Engineer: The site on this GYD domain-containing protein combines a positively charged helix end, a loop and a strand. How can a nanobody complement that charge while getting close enough to hydrogen-bond with the backbone? Numbering is sequential along each chain, with no antibody scheme.

Target: MATYLIFTRLGPDSFKDPAEFRQLADRVSEEIRKRCPGVTWKDSYVTLGRYDIVDVVEANDQAEVERAAMIIRALARATTETMVATPWKEFLQRLG

Starting nanobody: EVQVVESGGGLVQPGGSLRLSCAASGFTSDYIIAAMAWYRQAPGNQHERVAIIDDEGSTDYRDSVKGRFTISRDNAKNTGYLQMNSLKSEDTAVYYCATNIVERGSSFPGRSYWGQGTQVTVSS

Analyst: All structures and binding outcomes here are computed predictions, not measurements. Initially, binder D55 and E56 in CDR2 form salt bridges with target K34, while CDR3 runs from the helix to target T40 and W41 on the strand.

Engineer: What do the binder replacements S58→R and S112→A do?

Analyst: The calculation favors them, and both enter the best design so far. In CDR3, alanine loses serine's hydrogen bond to target P37 but keeps its backbone bond to T40 and its fit against G38 and V39. In CDR2, previously idle position 58 brings positive charge near target K34. These contacts don't explain the gain.

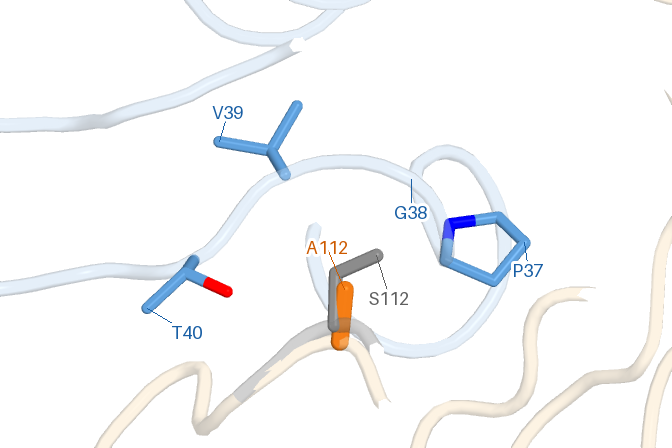
Binder S112→A beside target P37 to T40, with the old side chain gray, the new orange and the target blue. Only one of the repeated predictions is pictured each time, with dashes for its possible hydrogen bonds; only those that persist from model to model count as bonds in the text.

Engineer: Building on that, what about N100→L and F108→W in CDR3?

Analyst: This candidate is strongly disfavored. Binder N100 lay against target R33 and P37, and binder F108 against target W41. Now the nanobody cannot be placed reliably, and neither replacement can be blamed alone.

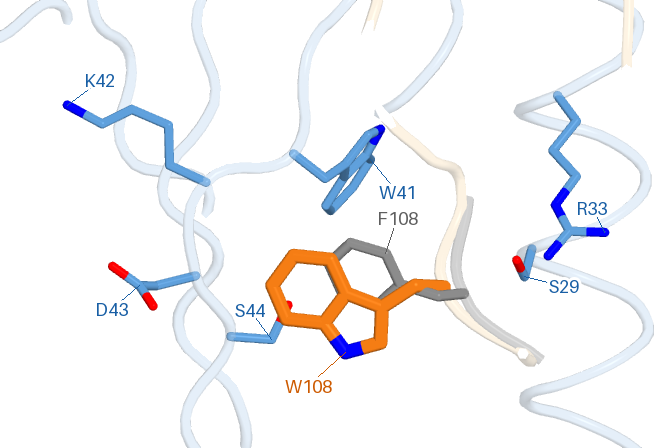
Binder F108→W near target R33 and W41.

Engineer: And G110→W with A112→H?

Analyst: Far inferior by the score, with no dependable binding geometry. The glycine and alanine made backbone hydrogen bonds to target W41 and T40, respectively. Bulky rings may obstruct that close approach to the strand.

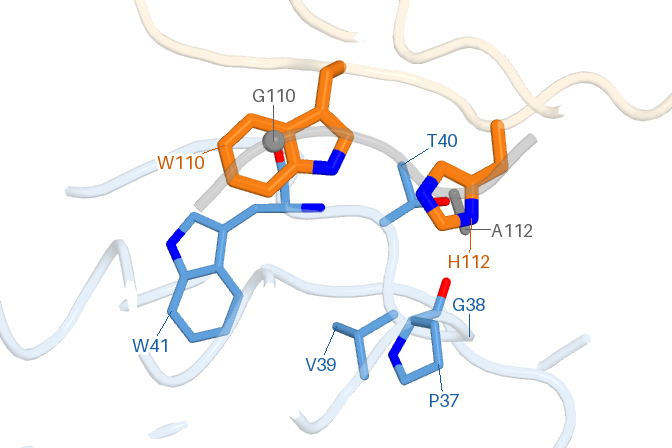
Binder G110→W and A112→H along target P37 to W41.

Engineer: How do D55→E and E56→R fare in CDR2?

Analyst: The calculation heavily disfavors them. Both positions lose their salt bridges and only graze target K34. Arginine probably repels the lysine, while the longer glutamate may misplace its charge.

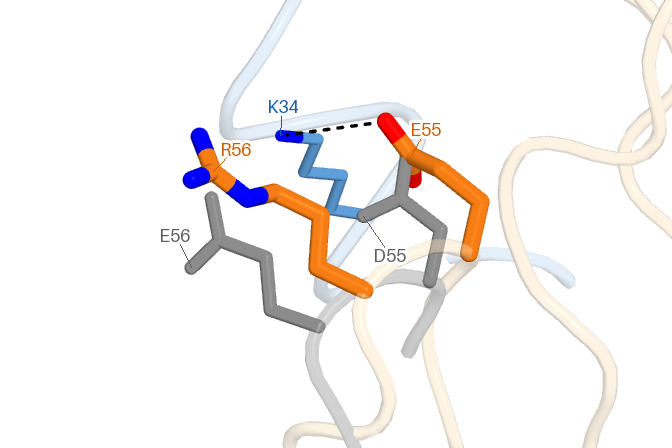
Binder D55→E and E56→R beside target K34.

Engineer: What about N100→M with A112→H?

Analyst: That pair is far inferior by the score. The original residues touched target R33 and the stretch from P37 to T40, but the new arrangement is uncertain. Histidine again accompanies a large loss, hinting at crowding, though it never appears alone.

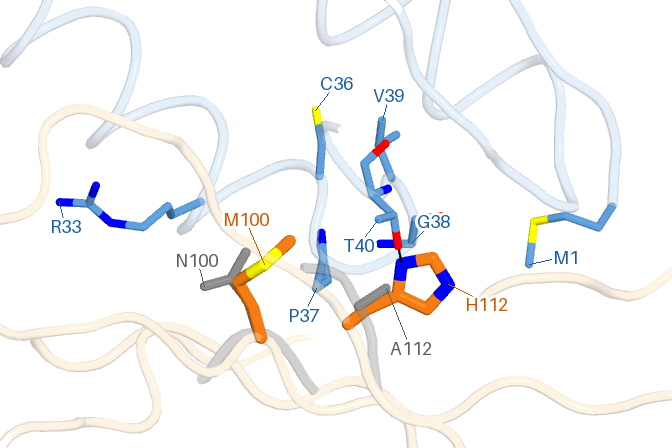
Binder N100→M and A112→H near target R33, P37 and T40.

Engineer: Suppose CDR3 takes A98→V and P109→Y.

Analyst: The result is strongly disfavored. Binder position 98 only brushes target P37 and G38 either way. Proline nestled against target S29, I32 and W41, whereas tyrosine keeps only W41, which binder F108 stops touching. Proline's compact ring may hold the loop between helix and strand.

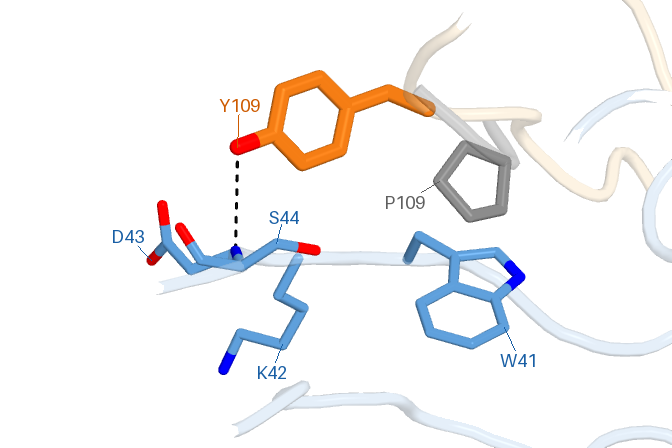
Binder P109→Y near target W41 to S44, with the old binder overlaid on the new pose.

Engineer: What happens with N100→D and F108→M?

Analyst: By the score, it is far inferior. With no trustworthy placement, the fate of the old contacts with target R33, P37 and W41 is unknown. Adding an acid near an arginine evidently guarantees nothing.

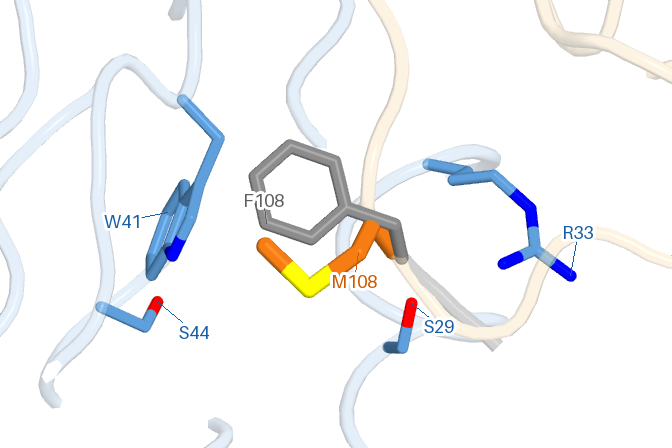
Binder F108→M near target R33 and W41.

Engineer: And N100→L with F108→S?

Analyst: The calculation disfavors it. Leucine still meets target R33 and P37, and serine keeps the backbone bond to R33 but gives up W41. Binder A35 also loses target K34 and P37 as other residues pick them up, suggesting a less suitable fit.

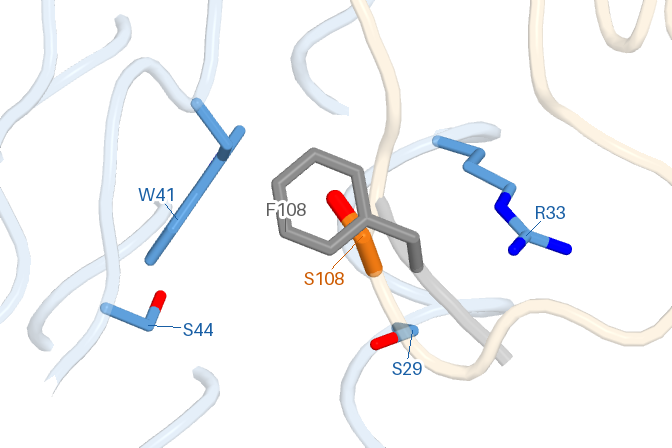
Binder F108→S near target S29, R33 and W41.

Engineer: How about D55→E with N100→Y?

Analyst: It is about level by the score, so neither is kept. The pose shifts, glutamate loses the salt bridge to target K34, and tyrosine leaves target P37 while hydrogen-bonding to the R33 backbone. Binder R49 gains a bond to the target K34 backbone, so gains may offset losses.

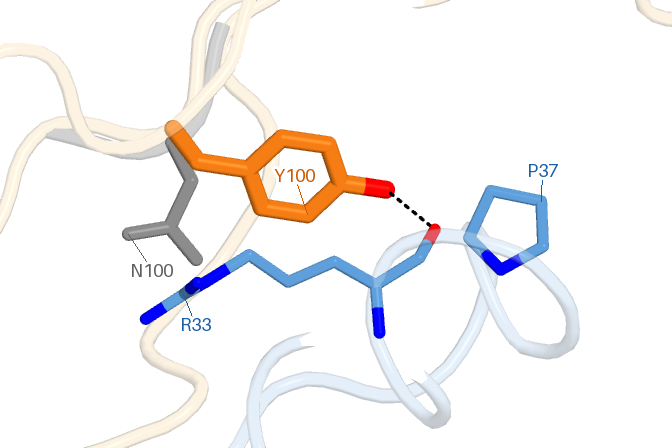
Binder N100→Y near target R33 and P37, with the old binder overlaid on the new pose.

Engineer: What do V102→K and F108→W give in CDR3?

Analyst: An inferior candidate by the score. Tryptophan adds a hydrogen bond to the target W41 backbone and reaches D43 and S44. Lysine touches target R33 as valine did, but brings like charges together, which may outweigh those additions.

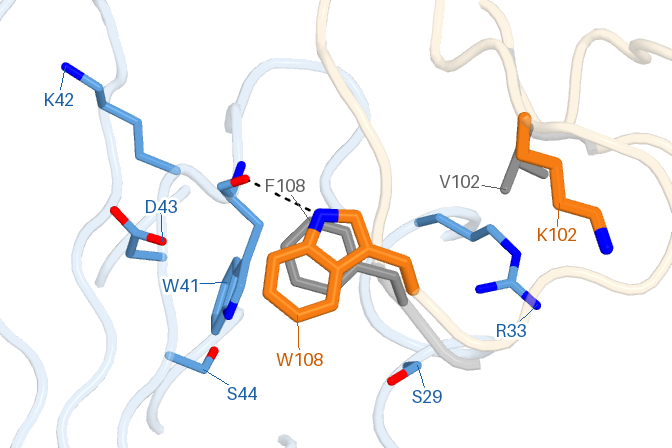
Binder V102→K and F108→W near target R33, W41, D43 and S44.

Engineer: And E56→D with F108→S?

Analyst: This is favored by the calculation and becomes the best design so far. Aspartate preserves the salt bridge to target K34. Serine retains the backbone bond to target R33 while losing the ring's contact with W41. Since the same serine was disfavored alongside N100→L, its partner replacement seems to matter.

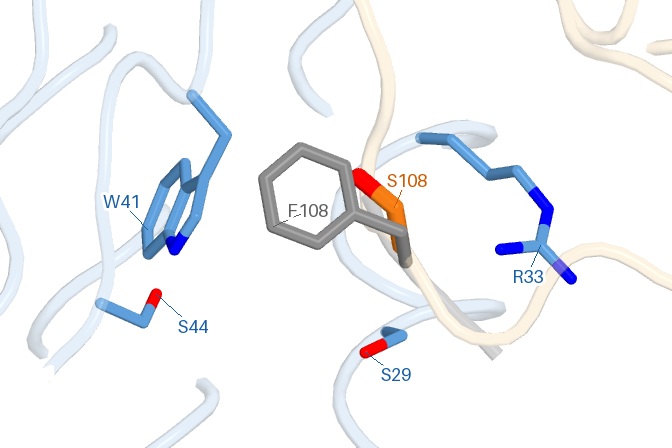
Binder F108→S near target R33, W41 and S44.

Engineer: From there, what about D56→E and A112→S?

Analyst: Together these reversions are disfavored. Glutamate still pairs with target K34, and serine adds a hydrogen bond to target T40, but binder D54 loses touch with K34. The shorter acid may seat CDR2 better, or burying a hydroxyl may cost more than its bond returns.

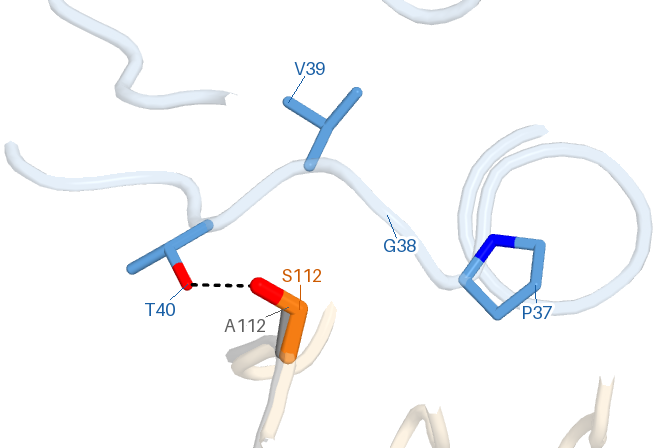
Binder A112→S beside target G38, V39 and T40.

Engineer: What if A112→S comes with D54→N?

Analyst: The calculation strongly disfavors that and settles on no reliable complex. Binder D54 rested against target K34, and the alanine against target G38 and V39. Serine is compatible with docking in other designs, so suspicion falls on removing the CDR2 charge.

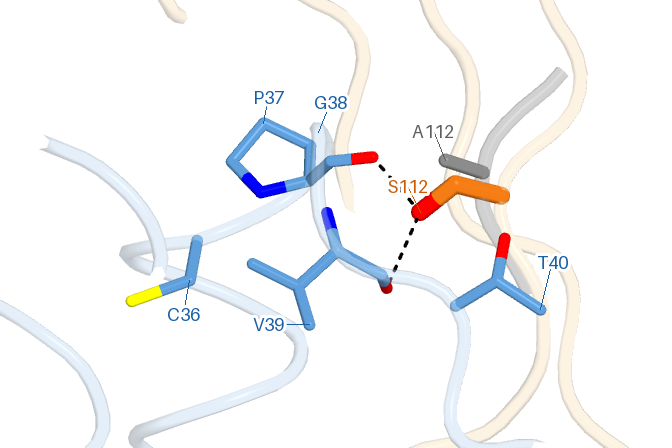
Binder A112→S along target C36 to T40.

Engineer: How does A34→Q in CDR1 do with N100→E?

Analyst: It is far inferior by the score. Both original residues touched target R33, and their successors cannot be located with confidence. Lengthening both might crowd that arginine, but the contacts cannot confirm it.

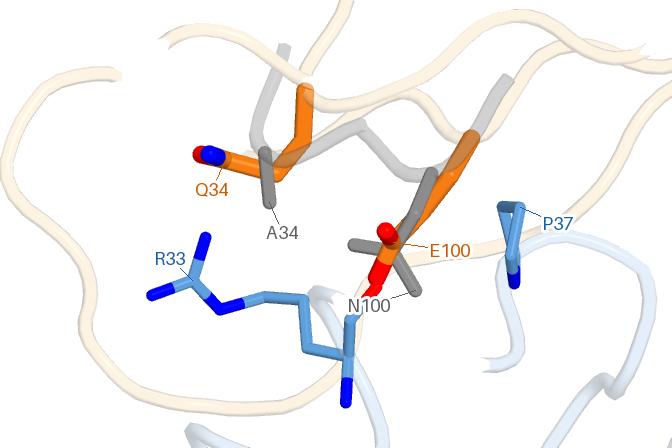
Binder A34→Q and N100→E near target R33 and P37.

Engineer: And N100→K with S106→A in CDR3?

Analyst: Superior by the score, so both join the best design so far. Lysine maintains contact with target R33 and P37 and adds a hydrogen bond to the V39 backbone. Binder position 106 loses its backbone bond to target R33, while framework Y39 gains contact with target D61. Lysine's long reach and terminal donor may explain the gain, though its effect isn't isolated.

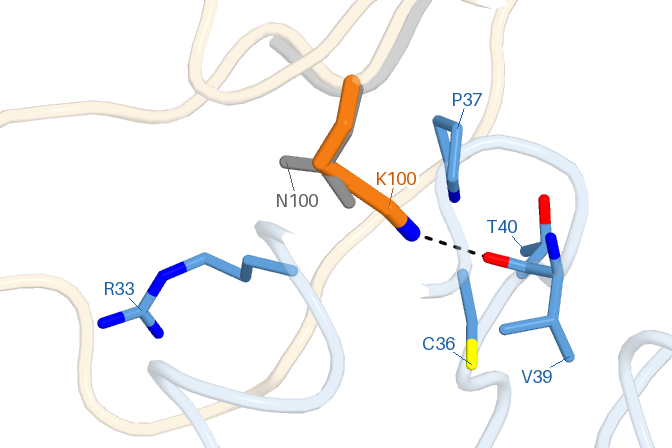
Binder N100→K near target R33, P37 and V39.

Engineer: What comes of S108→F with A112→L?

Analyst: A heavily disfavored candidate, without a credible docking arrangement. The old residues made backbone bonds to target R33 and T40. Phenylalanine was accommodated earlier, so leucine's bulk is the likelier problem, consistent with the histidine candidates.

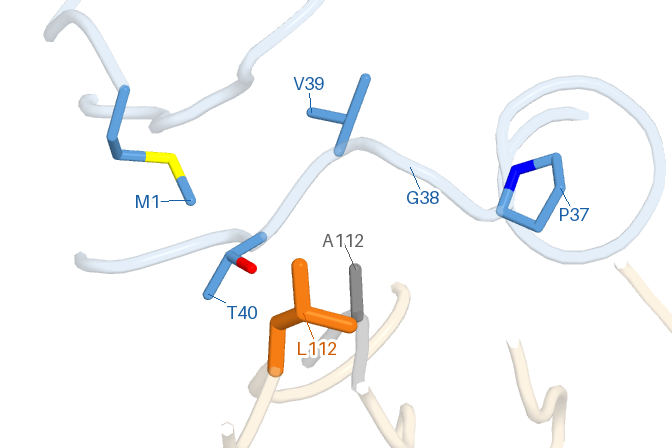
Binder A112→L near target M1 and P37 to T40.

Engineer: Which design is best overall?

Analyst: The one carrying E56→D, S58→R, N100→K, S106→A, F108→S and S112→A. It is far superior to the start by the score, and its interface is confidently predicted.

Final nanobody: EVQVVESGGGLVQPGGSLRLSCAASGFTSDYIIAAMAWYRQAPGNQHERVAIIDDDGRTDYRDSVKGRFTISRDNAKNTGYLQMNSLKSEDTAVYYCATKIVERGASSPGRAYWGQGTQVTVSS

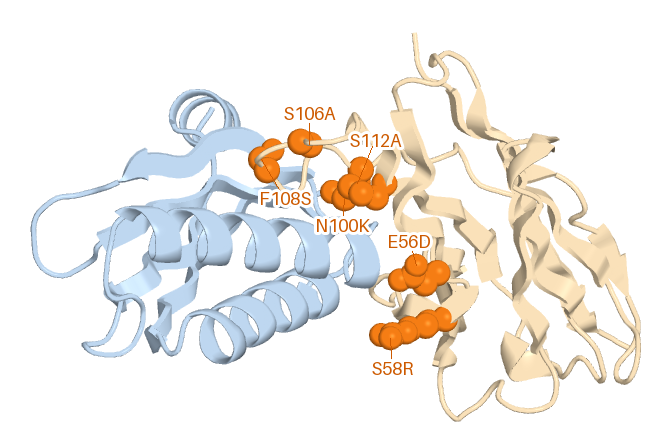
The final complex, with the target pale blue, the binder pale orange and side chains that differ from the start as orange spheres.

Engineer: So what does this target want from a binder?

Analyst: The predictions favor short acids at binder positions 54 to 56, around target K34. In CDR3, they favor P109 between helix and strand, with small G110 and A112 making backbone bonds to target W41 and T40. Lysine appears to suit binder position 100, reaching the target V39 backbone, while position 108 can bond to target R33 without an aromatic ring. Framework Y39 and R49 engage target E64, although their importance is untested.

The calculation disfavors candidates with bulk at binder positions 109, 110 or 112, fewer CDR2 acids, or positive charge at 102. Because the replacements come in pairs, each preference remains an inference.